Biochemist: The target is prefoldin subunit 2 from Saccharomycetaceae: MEQRNNVFQAKYNEYKQILEELQTKIIELGHDKDEHTIVIKTLKDAEPTRKCYRMIGGALVESDVQTSLPILETKKENIEGTISKMKETLIQTAKEFEKWKKDNKIQVVKN

The starting nanobody, numbered sequentially along its chain, is: EVQLLESGGGLVQAGDSLRLSCAASGRTARLPTSGWFRQAPGKEREFVAAIQRLSGSTYYADSVKGRFTISRDNAKNTVYLQMNSLKPEDTAIYYCAATWFLFDSDYYEPDEFAYWGQGTQVTVSS

Where does it sit?

Structural biologist: On a helical surface, where target Tyr15, Ile18, Leu22 and Met86 lie among charged residues such as Glu14, Glu21, Lys25 and Lys85. All structures and outcomes here come from computer predictions of the interface, not from measurements. Each mutant is compared with the baseline, the best design so far.

Biochemist: Take p.Arg30Glu + p.Leu102Asn. In CDR1, Arg30 forms a salt bridge with target Glu21; in CDR3, Leu102 rests on target Thr89 and Gln92. Is predicted binding diminished?

Structural biologist: Yes, greatly, and no reliable pose emerges. Glu30 could repel target Glu21, while Asn102 gives up a hydrophobic surface. Either might be responsible.

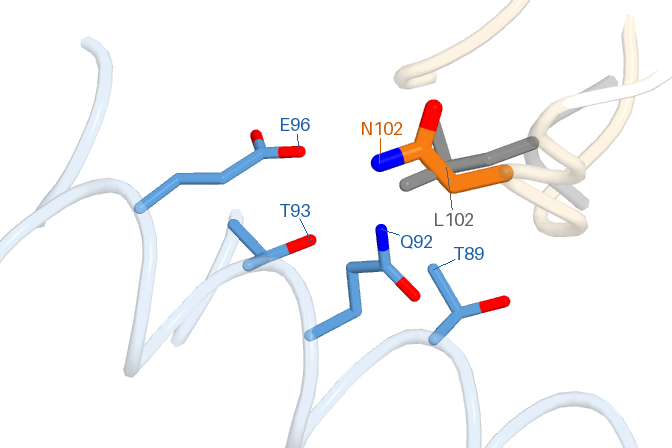
The p.Leu102Asn swap by target Thr89, Gln92, Thr93 and Glu96, with the old side chain gray, the new orange and target residues blue. Only one of the repeated predictions is pictured each time, with dashes for its possible hydrogen bonds; a bond that most other predictions lack is treated as absent in the text.

Biochemist: Consider p.Thr28Phe + p.Ala29Ser + p.Leu31Lys + p.Leu54Ile. In CDR1, Thr28 and Ala29 lack steady contacts and Leu31 grazes target Glu21. In CDR2, Leu54 lies against target Glu14, Tyr15 and Ile18, with a backbone hydrogen bond to Lys11. Is this a stronger predicted binder?

Structural biologist: Yes, far stronger, and it becomes the baseline. Phe28 spreads across target Glu21, Thr24, Lys25 and Glu28. Ser29 and Lys31 only brush the surface, and Ile54 keeps target Tyr15 and Ile18 without the hydrogen bond. The ring's new packing is a plausible cause, though this mutant cannot isolate it.

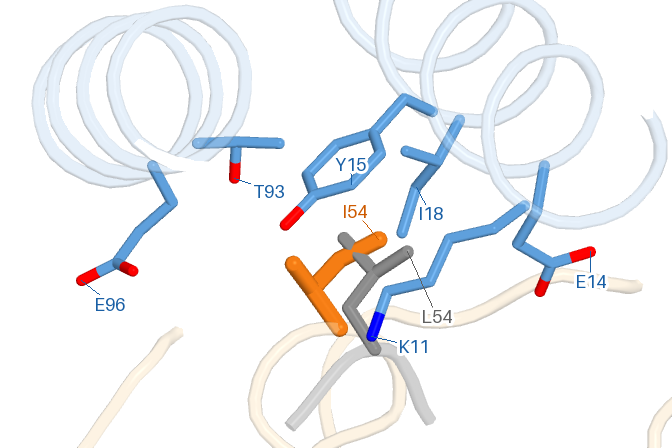
The p.Leu54Ile swap amid target Lys11, Glu14, Tyr15 and Ile18.

Biochemist: In CDR1, Arg27 pairs with target Glu28, while CDR3's Tyr115 skims target Lys25. Does p.Arg27Tyr + p.Tyr115Met improve the modelled complementarity?

Structural biologist: No, predicted binding worsens sharply, and the nanobody cannot be placed with confidence. Tyrosine cannot supply the salt bridge, which may matter, but position 115 changes too.

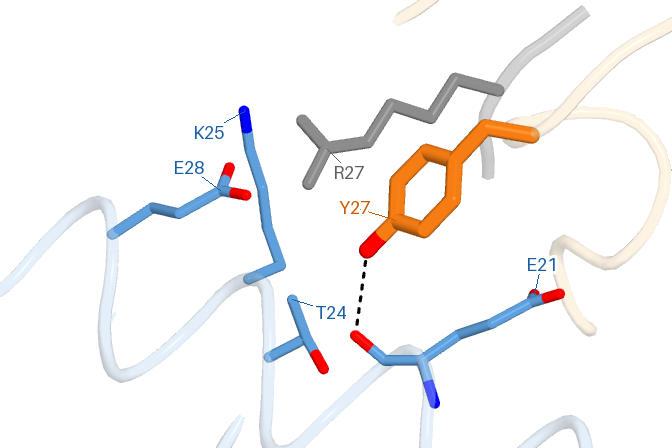
The p.Arg27Tyr swap near target Glu21, Thr24, Lys25 and Glu28.

Biochemist: Gln52 in CDR2 has no steady partner. Is binding expected to diminish with p.Gln52Arg?

Structural biologist: No, it is enhanced, and the swap carries forward. Arg52 forms a salt bridge with target Glu96, so length and positive charge probably recruit an unused acid. Binder Arg30 also pairs with target Glu21, and binder Ile54 gains contact with target Lys11.

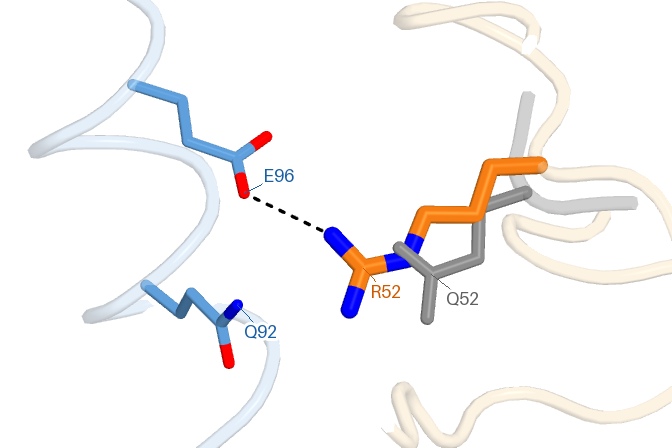
The p.Gln52Arg swap beside target Gln92 and Glu96.

Biochemist: Now p.Arg53Tyr + p.Trp100Ile + p.Phe101Leu + p.Phe103Ile. CDR2's Arg53 pairs with target Glu14 and leans on Ile18. In CDR3, Trp100 covers target Glu21, Leu22, Lys25 and Met86, its backbone bonding to Thr89; Phe101 covers target Thr82, Lys85 and Met86; Phe103 touches target Lys85. A stronger predicted binder?

Structural biologist: No, far weaker, with no trustworthy pose. The smaller aliphatic side chains probably cannot cover what the rings did, and Tyr53 lacks arginine's charge. The blame cannot be divided.

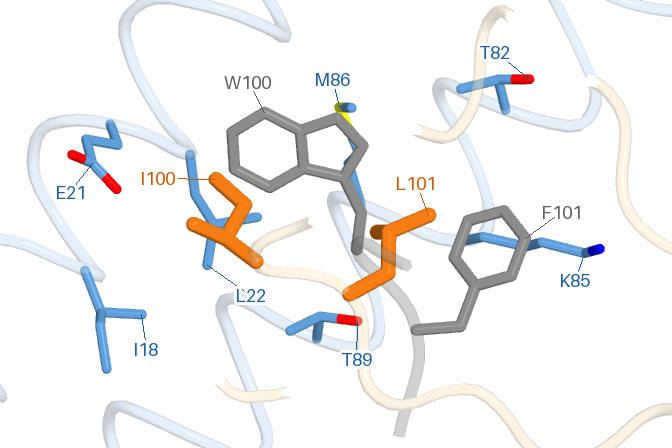
The p.Trp100Ile and p.Phe101Leu swaps by target Leu22, Lys85, Met86 and Thr89.

Biochemist: Phe28 lies across target Glu21, Thr24, Lys25 and Glu28. Does p.Phe28Thr alone improve the predicted fit?

Structural biologist: No, modelled binding worsens greatly. Thr28 reaches only target Glu21, and binder Arg27 and Arg30 lose their salt bridges. This isolates the ring, which probably packs on the nonpolar stretches of those target side chains and helps position CDR1.

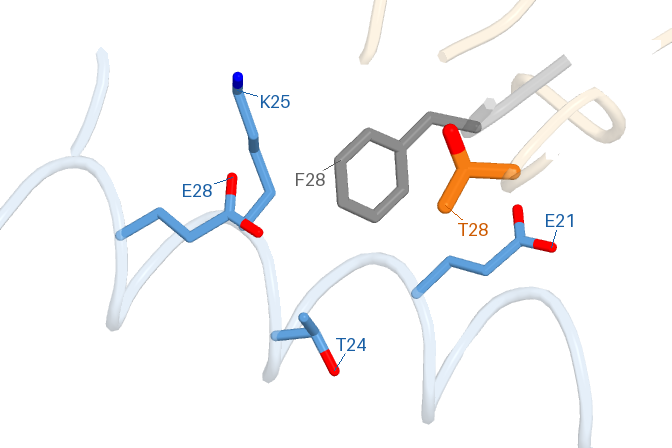
The p.Phe28Thr swap against target Glu21, Thr24, Lys25 and Glu28.

Biochemist: With Arg53 paired to target Glu14 and Trp100 over target Leu22 and Met86, is predicted binding diminished by p.Arg53Tyr + p.Trp100Phe?

Structural biologist: Yes, severely, and the pose is uncertain. Keeping a ring at 100 does not save this pair. Tryptophan's larger face may be needed, or Arg53's charge, or both.

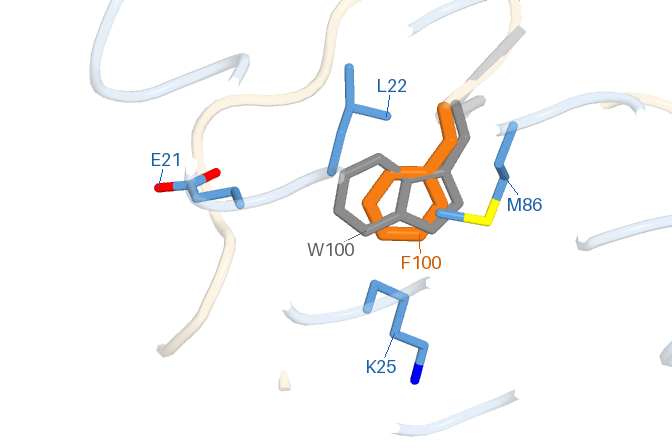
The p.Trp100Phe swap by target Glu21, Leu22, Lys25 and Met86.

Biochemist: CDR1's Pro32 rests on target Thr89, and Phe101 on target Thr82, Lys85 and Met86. Is p.Pro32Thr + p.Phe101Tyr expected to bind more strongly?

Structural biologist: No, much more weakly. Thr32 just grazes target Ile18 and Thr89, Tyr101 retains only target Lys85, and binder Ile54 loses target Lys11 and Glu14. Proline may brace its loop, or the added hydroxyl may fit poorly near target Met86.

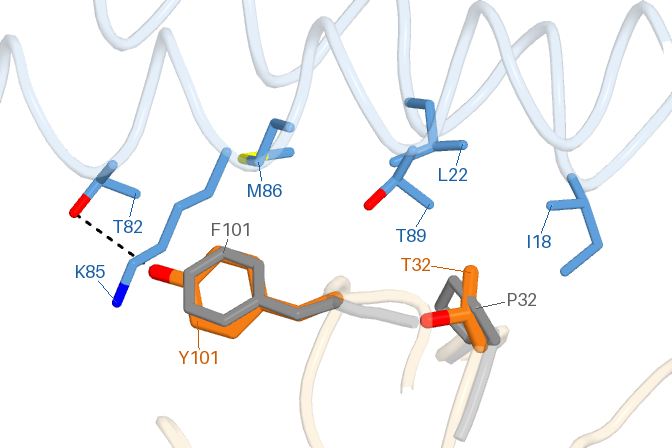
The p.Phe101Tyr and p.Pro32Thr swaps near target Ile18, Lys85, Met86 and Thr89.

Biochemist: Take p.Phe28Leu + p.Arg30Asn + p.Arg53Thr + p.Phe101Leu. The rings cover target Glu21, Thr24, Lys25 and Glu28, and target Thr82, Lys85 and Met86, respectively. Arg30 engages target Gln17 and Glu21, and Arg53 target Glu14 and Ile18. Does modelled complementarity improve?

Structural biologist: No, predicted binding worsens. Leu28 misses target Glu28, Leu101 holds only target Lys85, and Thr53 only target Ile18. Asn30 hydrogen-bonds to target Glu21, as does framework Asn74 to target Glu14, but these neutral bonds apparently cannot offset the lost packing and salt bridges.

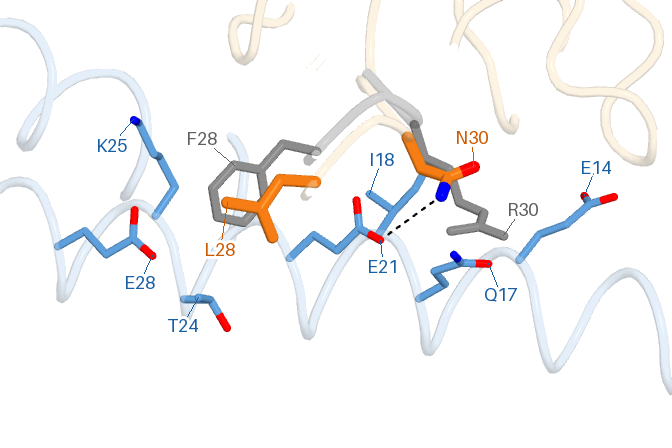
The p.Phe28Leu and p.Arg30Asn swaps along target Gln17, Glu21, Thr24, Lys25 and Glu28.

Biochemist: And p.Phe28Thr + p.Lys31Arg + p.Arg52Lys + p.Phe101Leu? The rings cover those same patches, Lys31 has no steady partner, and Arg52 pairs with target Glu96. Is predicted binding diminished?

Structural biologist: Yes, drastically, with no credible placement. The swaps at 31 and 52 preserve charge, but Thr28 is already costly alone and could account for much of this.

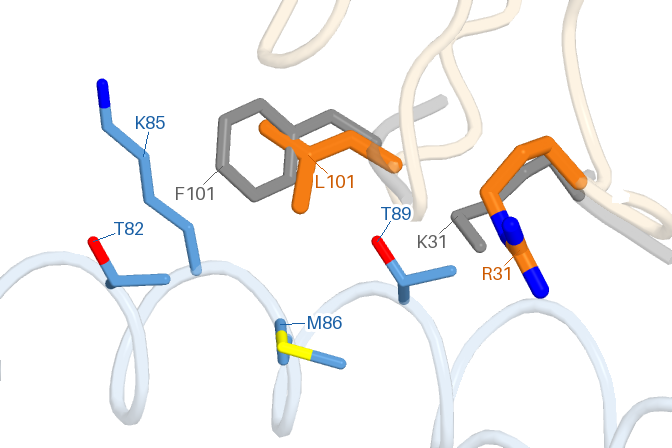
The p.Phe101Leu and p.Lys31Arg swaps, with target Thr82, Lys85, Met86 and Thr89.

Biochemist: Consider p.Arg27Glu + p.Phe28Tyr + p.Phe101Tyr + p.Glu112Arg. Arg27 pairs with target Glu28, the rings lie over target Lys25 and Met86 respectively, and CDR3's Glu112 makes no steady contact. A stronger predicted binder?

Structural biologist: No, far weaker, and no pose is dependable. Glu27 would face an acid, suggesting repulsion. With two charge reversals present, the tyrosines cannot be judged separately.

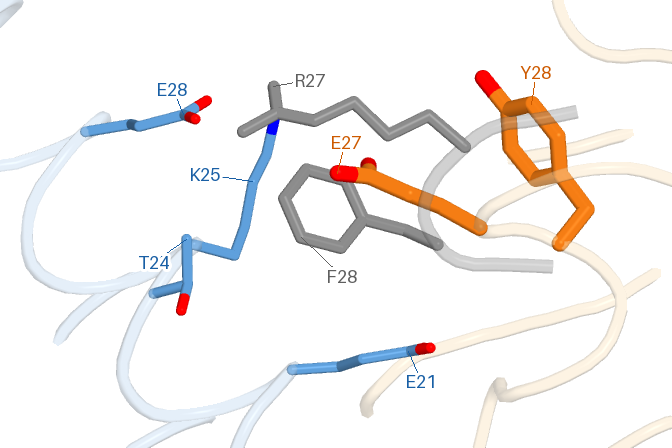
The p.Phe28Tyr and p.Arg27Glu swaps, laid onto the baseline's pose, by target Glu21, Thr24, Lys25 and Glu28.

Biochemist: Pro32 contacts target Thr89, and Arg52 target Glu96. Does p.Pro32Ile + p.Arg52Lys improve the computed fit?

Structural biologist: No, expected binding worsens greatly, and the pose is unresolved. Isoleucine lacks proline's backbone constraint, and lysine lacks arginine's reach and forked hydrogen bonding. Either could matter.

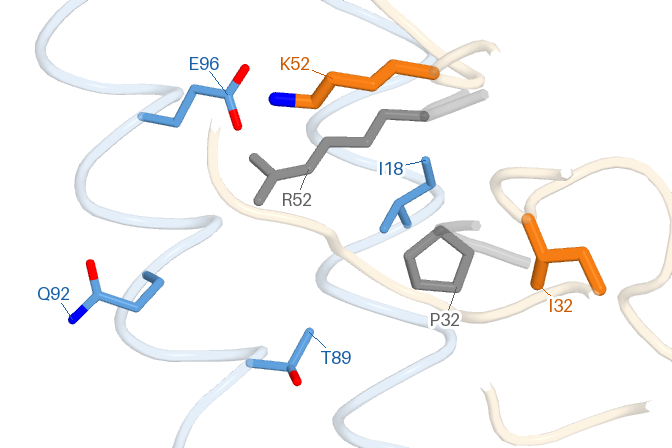
The p.Arg52Lys and p.Pro32Ile swaps near target Ile18, Thr89, Gln92 and Glu96.

Biochemist: Phe103 leans on target Lys85. Is predicted binding diminished by p.Phe103Thr?

Structural biologist: No, it is about the same, so the baseline stays. Thr103 has no steady contact, suggesting this ring is dispensable. Binder Arg52 also loses its bridge to target Glu96, so that bridge may not fully explain arginine's benefit.

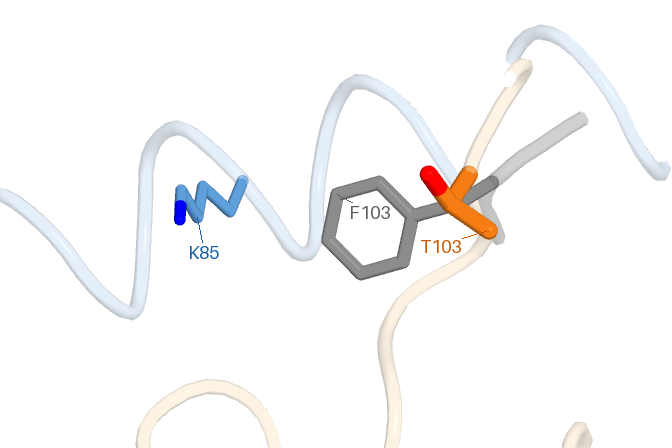
The p.Phe103Thr swap beside target Lys85.

Biochemist: CDR2's Ser55 has no steady contact, and Phe103 still touches target Lys85. Is p.Ser55Thr + p.Phe103Ser a stronger predicted binder?

Structural biologist: Yes, stronger, and both swaps join the baseline. Thr55 brushes target Lys11, Tyr15 and Glu96, while Ser103 has no steady partner. The extra methyl may help, but such light contacts hardly explain the gain.

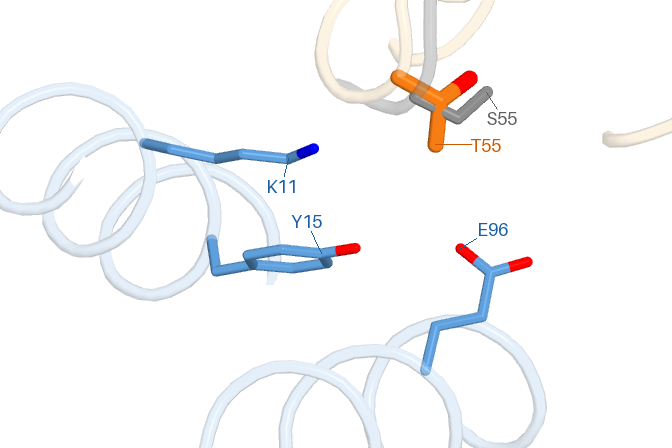
The p.Ser55Thr swap by target Lys11, Tyr15 and Glu96.

Biochemist: Phe28 spans target Glu21, Thr24, Lys25 and Glu28, and Ile54 sits among target Lys11, Glu14, Tyr15 and Ile18. Does p.Phe28Ala + p.Ile54Leu improve modelled complementarity?

Structural biologist: No, predicted binding worsens sharply. Leu54 packs similarly and regains the backbone bond to target Lys11, but Ala28 makes no steady contact. Salt bridges from binder Glu1 and Arg27 vanish, as does Arg30's hydrogen bond to target Gln17. The missing ring is the likelier cause.

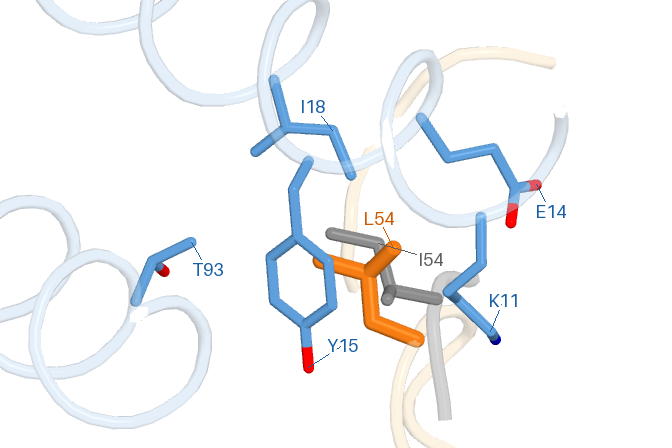
The p.Ile54Leu swap among target Lys11, Glu14, Tyr15 and Ile18.

Biochemist: On this baseline, with Phe28 covering that same patch, is predicted binding diminished by p.Phe28Thr?

Structural biologist: Yes, plainly, though less than before. Thr28 again reaches only target Glu21, presumably too short to replace the ring.

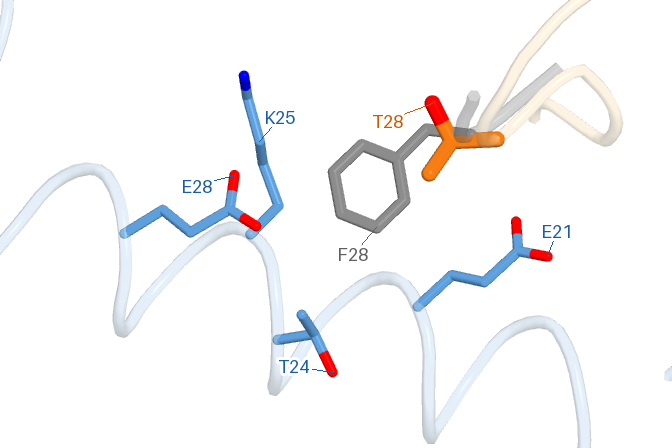
The p.Phe28Thr swap facing target Glu21, Thr24, Lys25 and Glu28.

Biochemist: Which design is best overall?

Structural biologist: The one carrying p.Thr28Phe + p.Ala29Ser + p.Leu31Lys + p.Gln52Arg + p.Leu54Ile + p.Ser55Thr + p.Phe103Ser. It has a confidently modelled interface and far better predicted binding than the start: EVQLLESGGGLVQAGDSLRLSCAASGRFSRKPTSGWFRQAPGKEREFVAAIRRITGSTYYADSVKGRFTISRDNAKNTVYLQMNSLKPEDTAIYYCAATWFLSDSDYYEPDEFAYWGQGTQVTVSS

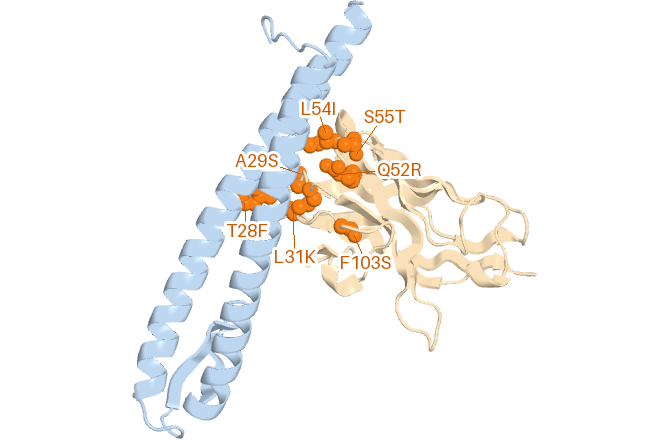
The whole final complex, target pale blue and binder pale orange, with side chains that differ from the start as orange spheres.

Biochemist: What does this target want from a binder?

Structural biologist: The predictions favor broad hydrophobic packing flanked by positive charges. Single swaps support Phe28 over the target's Glu21 to Glu28 patch, and Arg52 near target Glu96. Evidence from combined swaps favors keeping Trp100 over target Leu22 and Met86, Phe101 by target Lys85 and Met86, Pro32 and Leu102 on target Thr89, and an aliphatic residue at 54 against target Tyr15 and Ile18. It also favors arginines at 27, 30 and 53, facing target Glu28, Gln17 or Glu21, and Glu14, respectively. Position 103 can be small and polar. The predictions disfavor shrinking residue 28 and, less certainly, replacing the rings at 100 and 101 or pointing acids at the target's glutamates.